Sequence edits to an antibody Fv against an Omp19 domain-containing protein

The target was an alkaline proteinase inhibitor/outer membrane lipoprotein Omp19 domain-containing protein from Alphaproteobacteria.

Target sequence: MKTRILLSALLGLSFALPLNASAEPASPEETTAFIGTWSIAWPDESGVIVNVPDATCDAPAVIERIDEETIHVATPGGDMGNWDVRSFDGRFPWWREDGQSLVSEWKGEDAFLLAGKDRTGIMSDWDNAKQWTRCPADETESQQD

Starting Fv, numbered sequentially along each chain: VH: QVQLQESGPGLVKPSETLSLTCTVSGFRVSWASWHWVRQAPGKGLEWLGVIDEMRTTSYNTPFTSRLTISVDTSKNQFSLKLSSVTAADTAVYYCARDDFSNFDHWGQGTLVTVSS VL: EIVLTQSPDFQSVTPKEKVTITCRASQSVRDKLHWYQQKPDQSPKLLIKHISELASGIPSRFSGSGSGTDFTLTINSLEAEDAATYYCQQYIKGRTTFGQGTKLEIK

In silico complex, binder last:
């Protein structure tokens, strides 16, 4: 009746049939772009409510590679688990095996927005997306000595 | 079917840390965003902060230096820590589930009194 | 920061009458405006979501309307059980705020 492949396809089918059918794994290079430590805050834009960052470079979010297209993500608020990085229409969906999905959109080489679904369940909620900004590697490591 | 239950000490001494836990049943804590809201006696509702499915947080401005919200998926709980409390932090504390910007489920609330 | 100002702060009302409570936002909150009812010693209860959508189990005598910055909660035929404090809430761009509340009492 149902299979493990069908369950994976059902998870993709139940949330993003058009996206799941078209989305391909991100390249290893595209996945590498996410690896590192990140601060998380609202975007610096006119009219954006500025808040204290959810993560700072002293206590960052950490993205590590699991394999060629899979990352592990943790924030100061908790472990987010493992995400398959996909490529679709110039953006990079992140898929978790429990059926959760997010969509990343790069803002240059050192920042991206990360959005969940809106209330329709079809579109990304960019109005509530936070910006992840790459932490400088030298400042986070060399200062501890 | 979804239920939220606050728990923690009802009395906290000044300058110490207020620590509360919200236990979620009938729903996975990893599937939504979760809020803390408080209400001082005889006063209105005051939003404290949120933790989302990404484990990223937003805090109300007065609390940014003192507030930490976190999730424990293994216990299906999320928690609040408010450091350096004073009598002004005496309130009923509510946890709530986010349903695309509205709060559709609330705990029953727990009174926390800050007193010597 | 978005401030929500409710009017009136307090209203004494007669059963079966129509009651109107307003909520004004200091800037547009689009469709992210919601209403809650709170009875004494109880948790808030979601009443209306996204301006005008009744929450599950809420009687049809409650309705919501408005757009942008000006919003209204209406109780078309007040019942004694509707004596409560009512709050509007917005949640735009990662921050939520509540109005100061409107307390309704029965005459």
């Amino acid at each position: 009746m149902k299979t493990r492949i069908l369950l994976s396809a059902l998870l993709g089918l139940s949330f993003a049939l058009p996206l799941n059918a078209s989305a391909e794994p991100a390249s290893p290079e595209e996945t590498t772009a996410f690896i590192g430590t990140w601060s998380i805050a609202w975007p610096d834009e006119s009219g954006v409510i500025v808040n204290v960052p959810d993560a700072t470079c002293d206590a960052p979010a950490v993205i590590e590679r699991i394999d060629e297209e899979t990352i592990h993500v943790a924030t100061p608020g908790g472990d987010m688990g493992n995400w398959d990085v996909r490529s679709f229409d110039g953006r990079f969906p992140w898929w978790r095996e429990d059926g959760q999905s997010l969509v990343s959109e790069w803002k240059g080489e050192d920042a991206f927005l990360l959005a969940g679904k809106d209330r329709t369940g079809i579109m990304s909620d960019w109005d509530n997306a936070k910006q992840w900004t790459r932490c400088p590697a030298d400042e986070t490591e060399s200062q501890q000595d | 079917q979804v239920q939220l239950q606050e728990s923690g000490p009802g009395l906290v001494k000044p300058s110490e840390t207020l620590s509360l836990t919200c236990t979620v049943s009938g729903f996975r804590v990893s599937w939504a965003s979760w809020h803390w809201v408080r209400q001082a006696p005889g006063k209105g509702l005051e939003w404290l902060g949120v933790i989302d499915e990404m484990r990223t947080t937003s805090y109300n401005t007065p609390f940014t230096s003192r507030l930490t919200i976190s999730v424990d998926t293994s216990k299906n709980q999320f928690s609040l820590k408010l450091s350096s409390v004073t009598a002004a932090d005496t309130a009923v504390y509510y946890c709530a589930r986010d349903d695309f910007s509205n709060f559709d489920h609330w705990g029953q609330g727990t009174l926390v009194t800050v007193s010597s | 920061e978005i401030v929500l100002t409710q009017s009136p702060d307090f209203q004494s009302v007669t059963p079966k009458e129509k009651v109107t409570i307003t909520c004004r936002a200091s800037q547009s909150v689009r469709d992210k405006l919601h209403w809650y009812q709170q009875k004494p010693d109880q948790s808030p209860k979601l009443l209306i979501k996204h301006i005008s959508e009744l929450a599950s189990g809420i009687p049809s005598r409650f309705s919501g309307s408005g757009s942008g910055t000006d919003f209204t909660l209406t109780i078309n035929s007040l019942e004694a059980e509707d004596a409560a404090t009512y709050y509007c809430q917005q949640y735009i761009k990662g921050r939520t705020t509540f109005g100061q509340g409107t307390k309704l009492e029965i005459k």

All structures and outcomes described here were computed, and none came from measurement.

The first variant combined heavy-chain M54G/Y59H with light-chain E53D. Heavy-chain M54 had packed against target M80, L102 and L114, heavy-chain Y59 had grazed target N51, and light-chain E53 had formed a salt bridge with target R119. The variant was predicted to be affinity-lowering, and the starting design remained the incumbent. No reliable binding geometry emerged. Removing methionine from a hydrophobic patch was a plausible cause, although the edits were not separated.

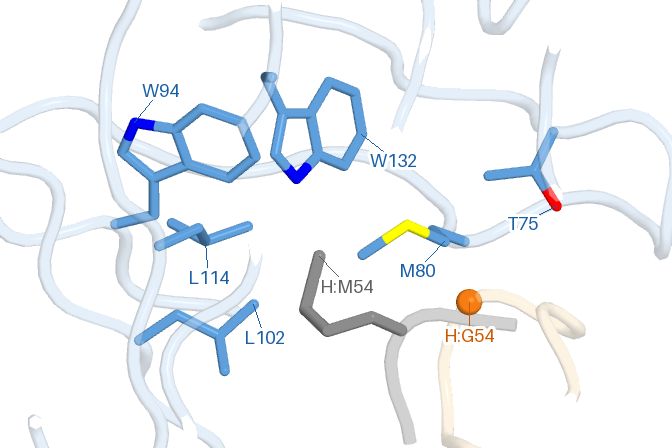
Heavy-chain M54G, with the old side chain in gray, the new residue in orange, and target M80, W94, L102 and L114 in blue. The close-ups each come from a single predicted structure, whose polar contacts are dashed; the text goes by what most predictions agree on, which may be fewer bonds.

Heavy-chain R55S replaced a CDR-H2 arginine that lay against target T75, G77, G78 and M80, with a backbone hydrogen bond to T75. Predicted binding was greatly improved, and this variant became the incumbent. Serine stayed against target G77, heavy-chain V50 and D52 gained packing on target W42, and heavy-chain M54 exchanged target L102 and L114 for V73. Removing the bulky, charged side chain probably let the loop settle more favorably.

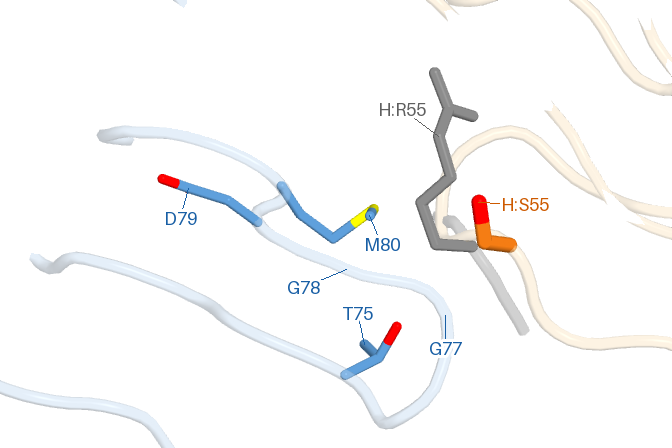
Heavy-chain R55S with target T75, G77, G78 and M80.

Light-chain G94R changed a CDR-L3 glycine that made a backbone hydrogen bond with target N128. The edit was expected to leave the Fv binding much less tightly and was dropped. The complex could not be modelled with confidence. The loop may have needed glycine's backbone flexibility or lacked room for arginine.

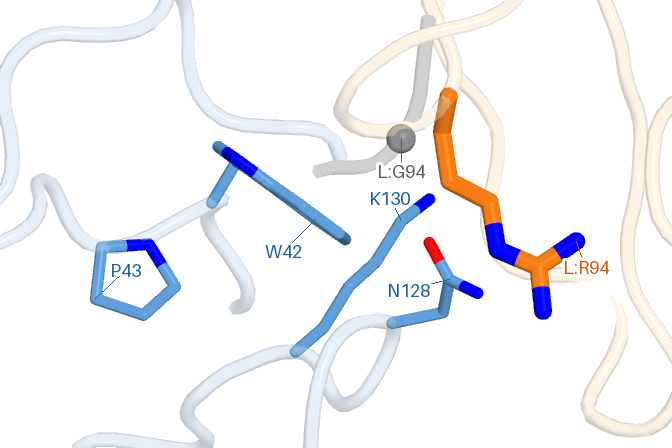
Light-chain G94R with target W42, P43, N128 and K130.

The next variant joined heavy-chain S30L/D52Q to light-chain Q27K. Heavy-chain S30 had made a backbone hydrogen bond with target R96, while heavy-chain D52 had touched target W42 and formed a salt bridge with target K130. Light-chain Q27 had only brushed target E45. The prediction was a large impairment, so the incumbent stood. The Fv shifted, the leucine added packing on target M80 and R96, and heavy-chain Q52 held target K130 by a hydrogen bond alone. Losing the charge pair was a likely but unisolated contributor.

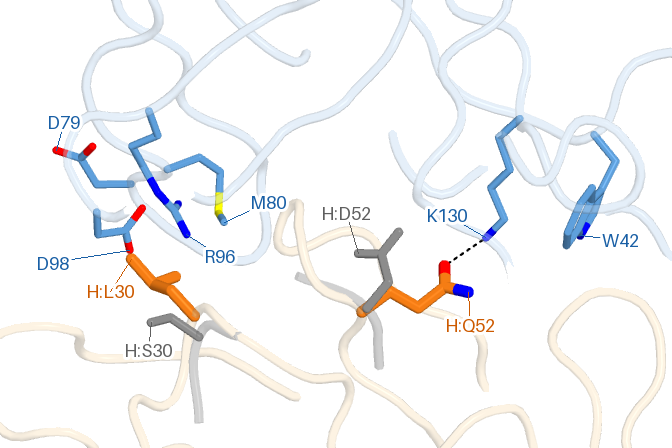
Heavy-chain S30L/D52Q with target W42, M80, R96 and K130.

Heavy-chain T56S was tested with light-chain R30T/Y91H. The threonine had contacted target I40 and hydrogen-bonded to target W42, the arginine had formed a salt bridge with target D127, and the tyrosine had made a backbone hydrogen bond with target N128. With these edits in place, the Fv was predicted to underperform the incumbent by a wide margin, and none was kept. In a shifted pose, the serine bonded to target D54 and K130, light-chain T30 hydrogen-bonded to target D127, and the histidine preserved the backbone bond. Lost packing around target I40 and W42, or the lost salt bridge, could have been responsible.

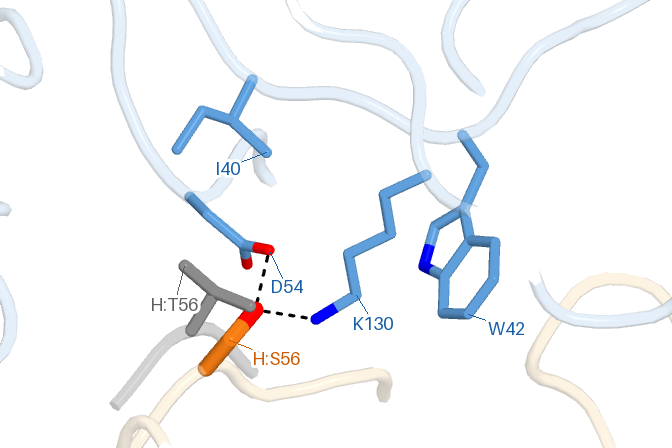
Heavy-chain T56S with target I40, W42, D54 and K130.

Heavy-chain S30Y altered the CDR-H1 serine with the backbone hydrogen bond to target R96. It was computed to be roughly affinity-preserving and was not adopted. Tyrosine packed against R96 in place of that bond, and heavy-chain W31 gained packing on target D98. The site apparently tolerated bulk, suggesting that size alone at this position did not explain the earlier result with S30L.

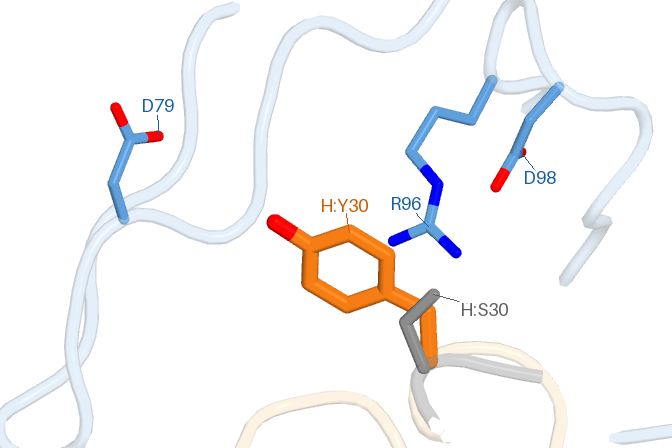
Heavy-chain S30Y with target D79, R96 and D98.

Heavy-chain E53W replaced a CDR-H2 glutamate in marginal contact with target M80 and Q100. Modelled binding was severely impaired, and the incumbent was retained. No dependable pose was available to explain the result, though tryptophan may have been too large to fit beside heavy-chain M54.

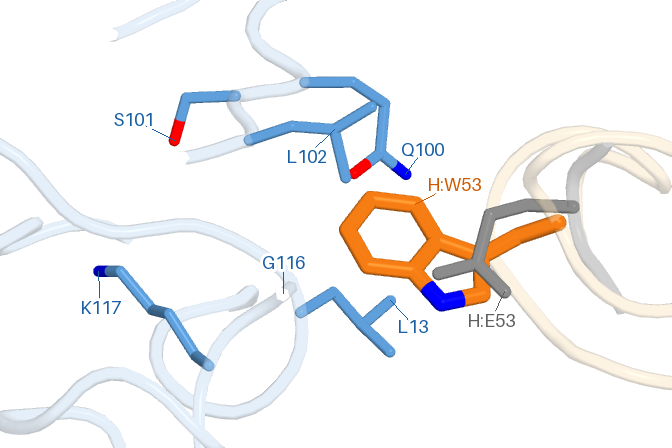
Heavy-chain E53W with target Q100, L102, G116 and K117.

Heavy-chain S58N/F100L/S101G spanned CDR-H2 and CDR-H3. S58 had rested on target W42 and F100 on target K117, D118 and R119, while S101 had no persistent contact. The edits were predicted to leave the Fv binding more tightly, and all were carried into the new incumbent. Asparagine stayed on target W42, leucine traded target R119 for D125, and glycine lightly touched D125. Target R119 lost its salt bridge with light-chain D31 and formed one with heavy-chain D99. A slimmer CDR-H3 may have fitted better, but this variant alone could not apportion the gain.

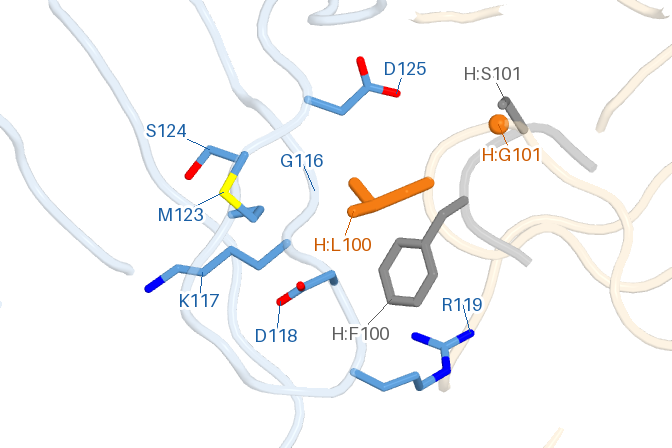
Heavy-chain F100L/S101G with target K117, D118, R119 and D125.

Heavy-chain S55Q lengthened the side chain that now lay against target G77 and M80. The predicted effect was a wash, and serine was kept. Glutamine touched the same residues, heavy-chain T56 switched from packing to hydrogen bonding with target W42, and the heavy-chain D99 salt bridge disappeared. Since glutamine fitted, arginine's disadvantage here probably arose from its charge or still greater length.

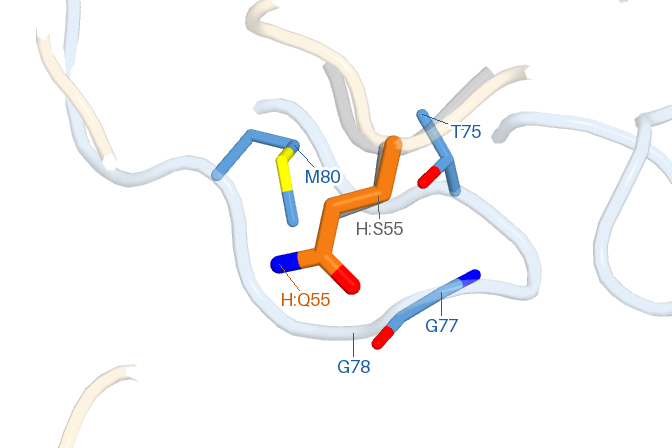
Heavy-chain S55Q with target T75, G77, G78 and M80.

Light-chain R95L replaced a CDR-L3 arginine that only skimmed target N128. With leucine in place, the Fv fell far short of the incumbent in predicted binding, and the edit was discarded. Leucine made no stable target contact, and the Fv moved, restoring light-chain salt bridges to target R119 while losing some heavy-chain packing on target W42, D98 and K130. The arginine may have supported the loop's shape or the binding orientation indirectly.

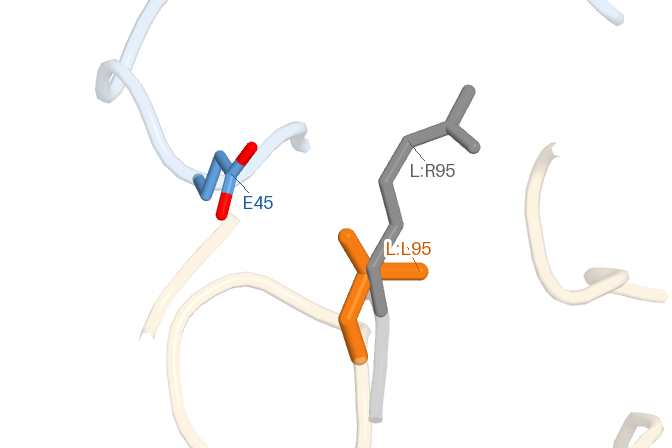
Light-chain R95L with target E45.

Heavy-chain N58F put an aromatic ring where asparagine lay against target W42. It was predicted to be strongly affinity-lowering and was not retained. Phenylalanine still contacted W42, but the pose changed, and heavy-chain W31 lost packing on target D98 and a backbone hydrogen bond with target Q100. The ring may have been accommodated only by displacing the heavy chain.

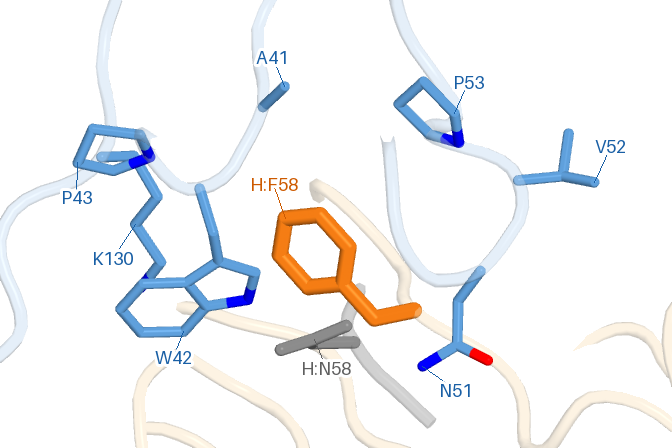
Heavy-chain N58F with target W42, P43, N51 and V52.

Heavy-chain N58S returned the same residue on target W42 to its starting identity. Computed binding was greatly impaired, so asparagine stayed. Serine kept the W42 contact and added a hydrogen bond to target N51, but heavy-chain D52 and T56 no longer packed against W42, and heavy-chain W31 lost its bond with target Q100. This reversal isolated a benefit of asparagine in this background, perhaps because its intermediate size and polar amide positioned CDR-H2 better than serine or phenylalanine.

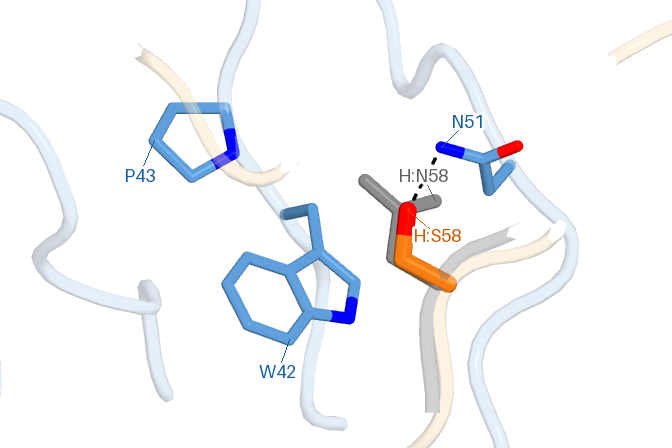
Heavy-chain N58S with target W42, P43 and N51.

Heavy-chain T57L changed a CDR-H2 threonine that made a backbone hydrogen bond with target W42. The edit was expected to leave the Fv binding far less tightly and was rejected. Its placement on the target was uncertain. Threonine had also hydrogen-bonded to target D54 in the starting design, so a larger side chain without a hydroxyl probably suited this polar site poorly.

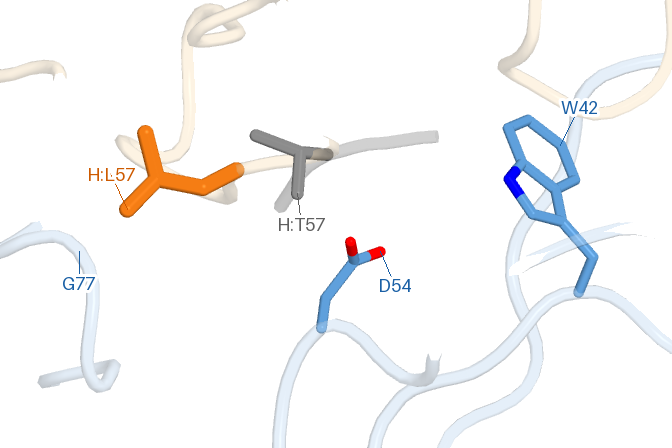
Heavy-chain T57L with target W42, D54 and G77.

Light-chain T96A shortened a CDR-L3 residue with no sustained target contact. The prediction was an improvement, and the variant became the incumbent. Alanine likewise had no steady partner on the target. Heavy-chain S30 gained a backbone hydrogen bond with target Q100, heavy-chain D98 approached the like-charged target D125, and heavy-chain D99 lost its salt bridge with target R119. These contacts did not clearly explain the gain.

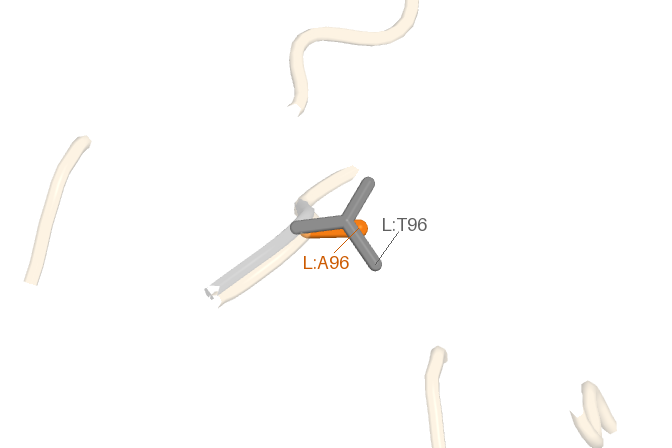
Light-chain T96A, with no target residue near enough to be drawn.

The best design overall carried heavy-chain R55S/S58N/F100L/S101G and light-chain T96A. It had a confidently modelled interface and was predicted to bind far better than the starting Fv.

Final sequence: VH: QVQLQESGPGLVKPSETLSLTCTVSGFRVSWASWHWVRQAPGKGLEWLGVIDEMSTTNYNTPFTSRLTISVDTSKNQFSLKLSSVTAADTAVYYCARDDLGNFDHWGQGTLVTVSS VL: EIVLTQSPDFQSVTPKEKVTITCRASQSVRDKLHWYQQKPDQSPKLLIKHISELASGIPSRFSGSGSGTDFTLTINSLEAEDAATYYCQQYIKGRATFGQGTKLEIK

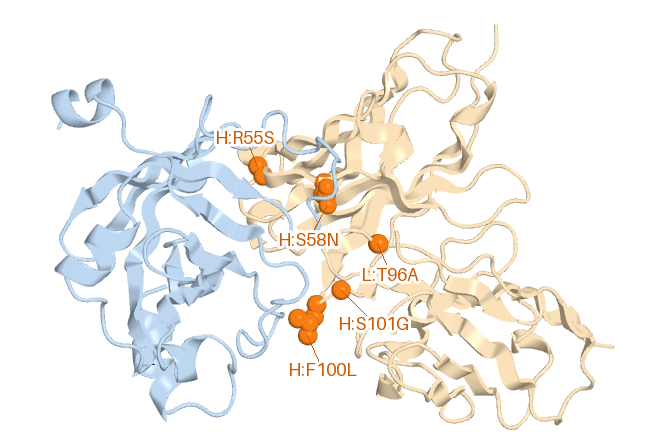
The final complex, with the target in pale blue, the Fv in pale orange and side chains differing from the start as orange spheres.

Overall, the predictions favored an interface centered on CDR-H2. Hydrophobic heavy-chain M54 sat among target V73, M80, W83, W94, L102 and L114, and acidic heavy-chain D52 paired with target K130, although neither was edited alone. Around target W42 and D54, the favored heavy-chain side chains were compact and polar: threonine at 57, asparagine at 58 and, less certainly, threonine at 56. Heavy-chain position 55 suited neutral serine or glutamine. Further support came from heavy-chain W31 on target D98 and Q100, heavy-chain L100 on target D118, M123 and D125, basic light-chain R30 and K32 at target D127, and CDR-L3 backbone hydrogen bonds with target N128. In that loop, the predictions favored keeping G94 and R95, with alanine at 96.

The predictions disfavored arginine at heavy-chain 55 or light-chain 94, leucine at light-chain 95, serine at heavy-chain 58, and large hydrophobic replacements at heavy-chain 53, 57 and 58. Preserving the fit of the loops appeared to matter more than adding an isolated hydrogen bond or salt bridges to target R119.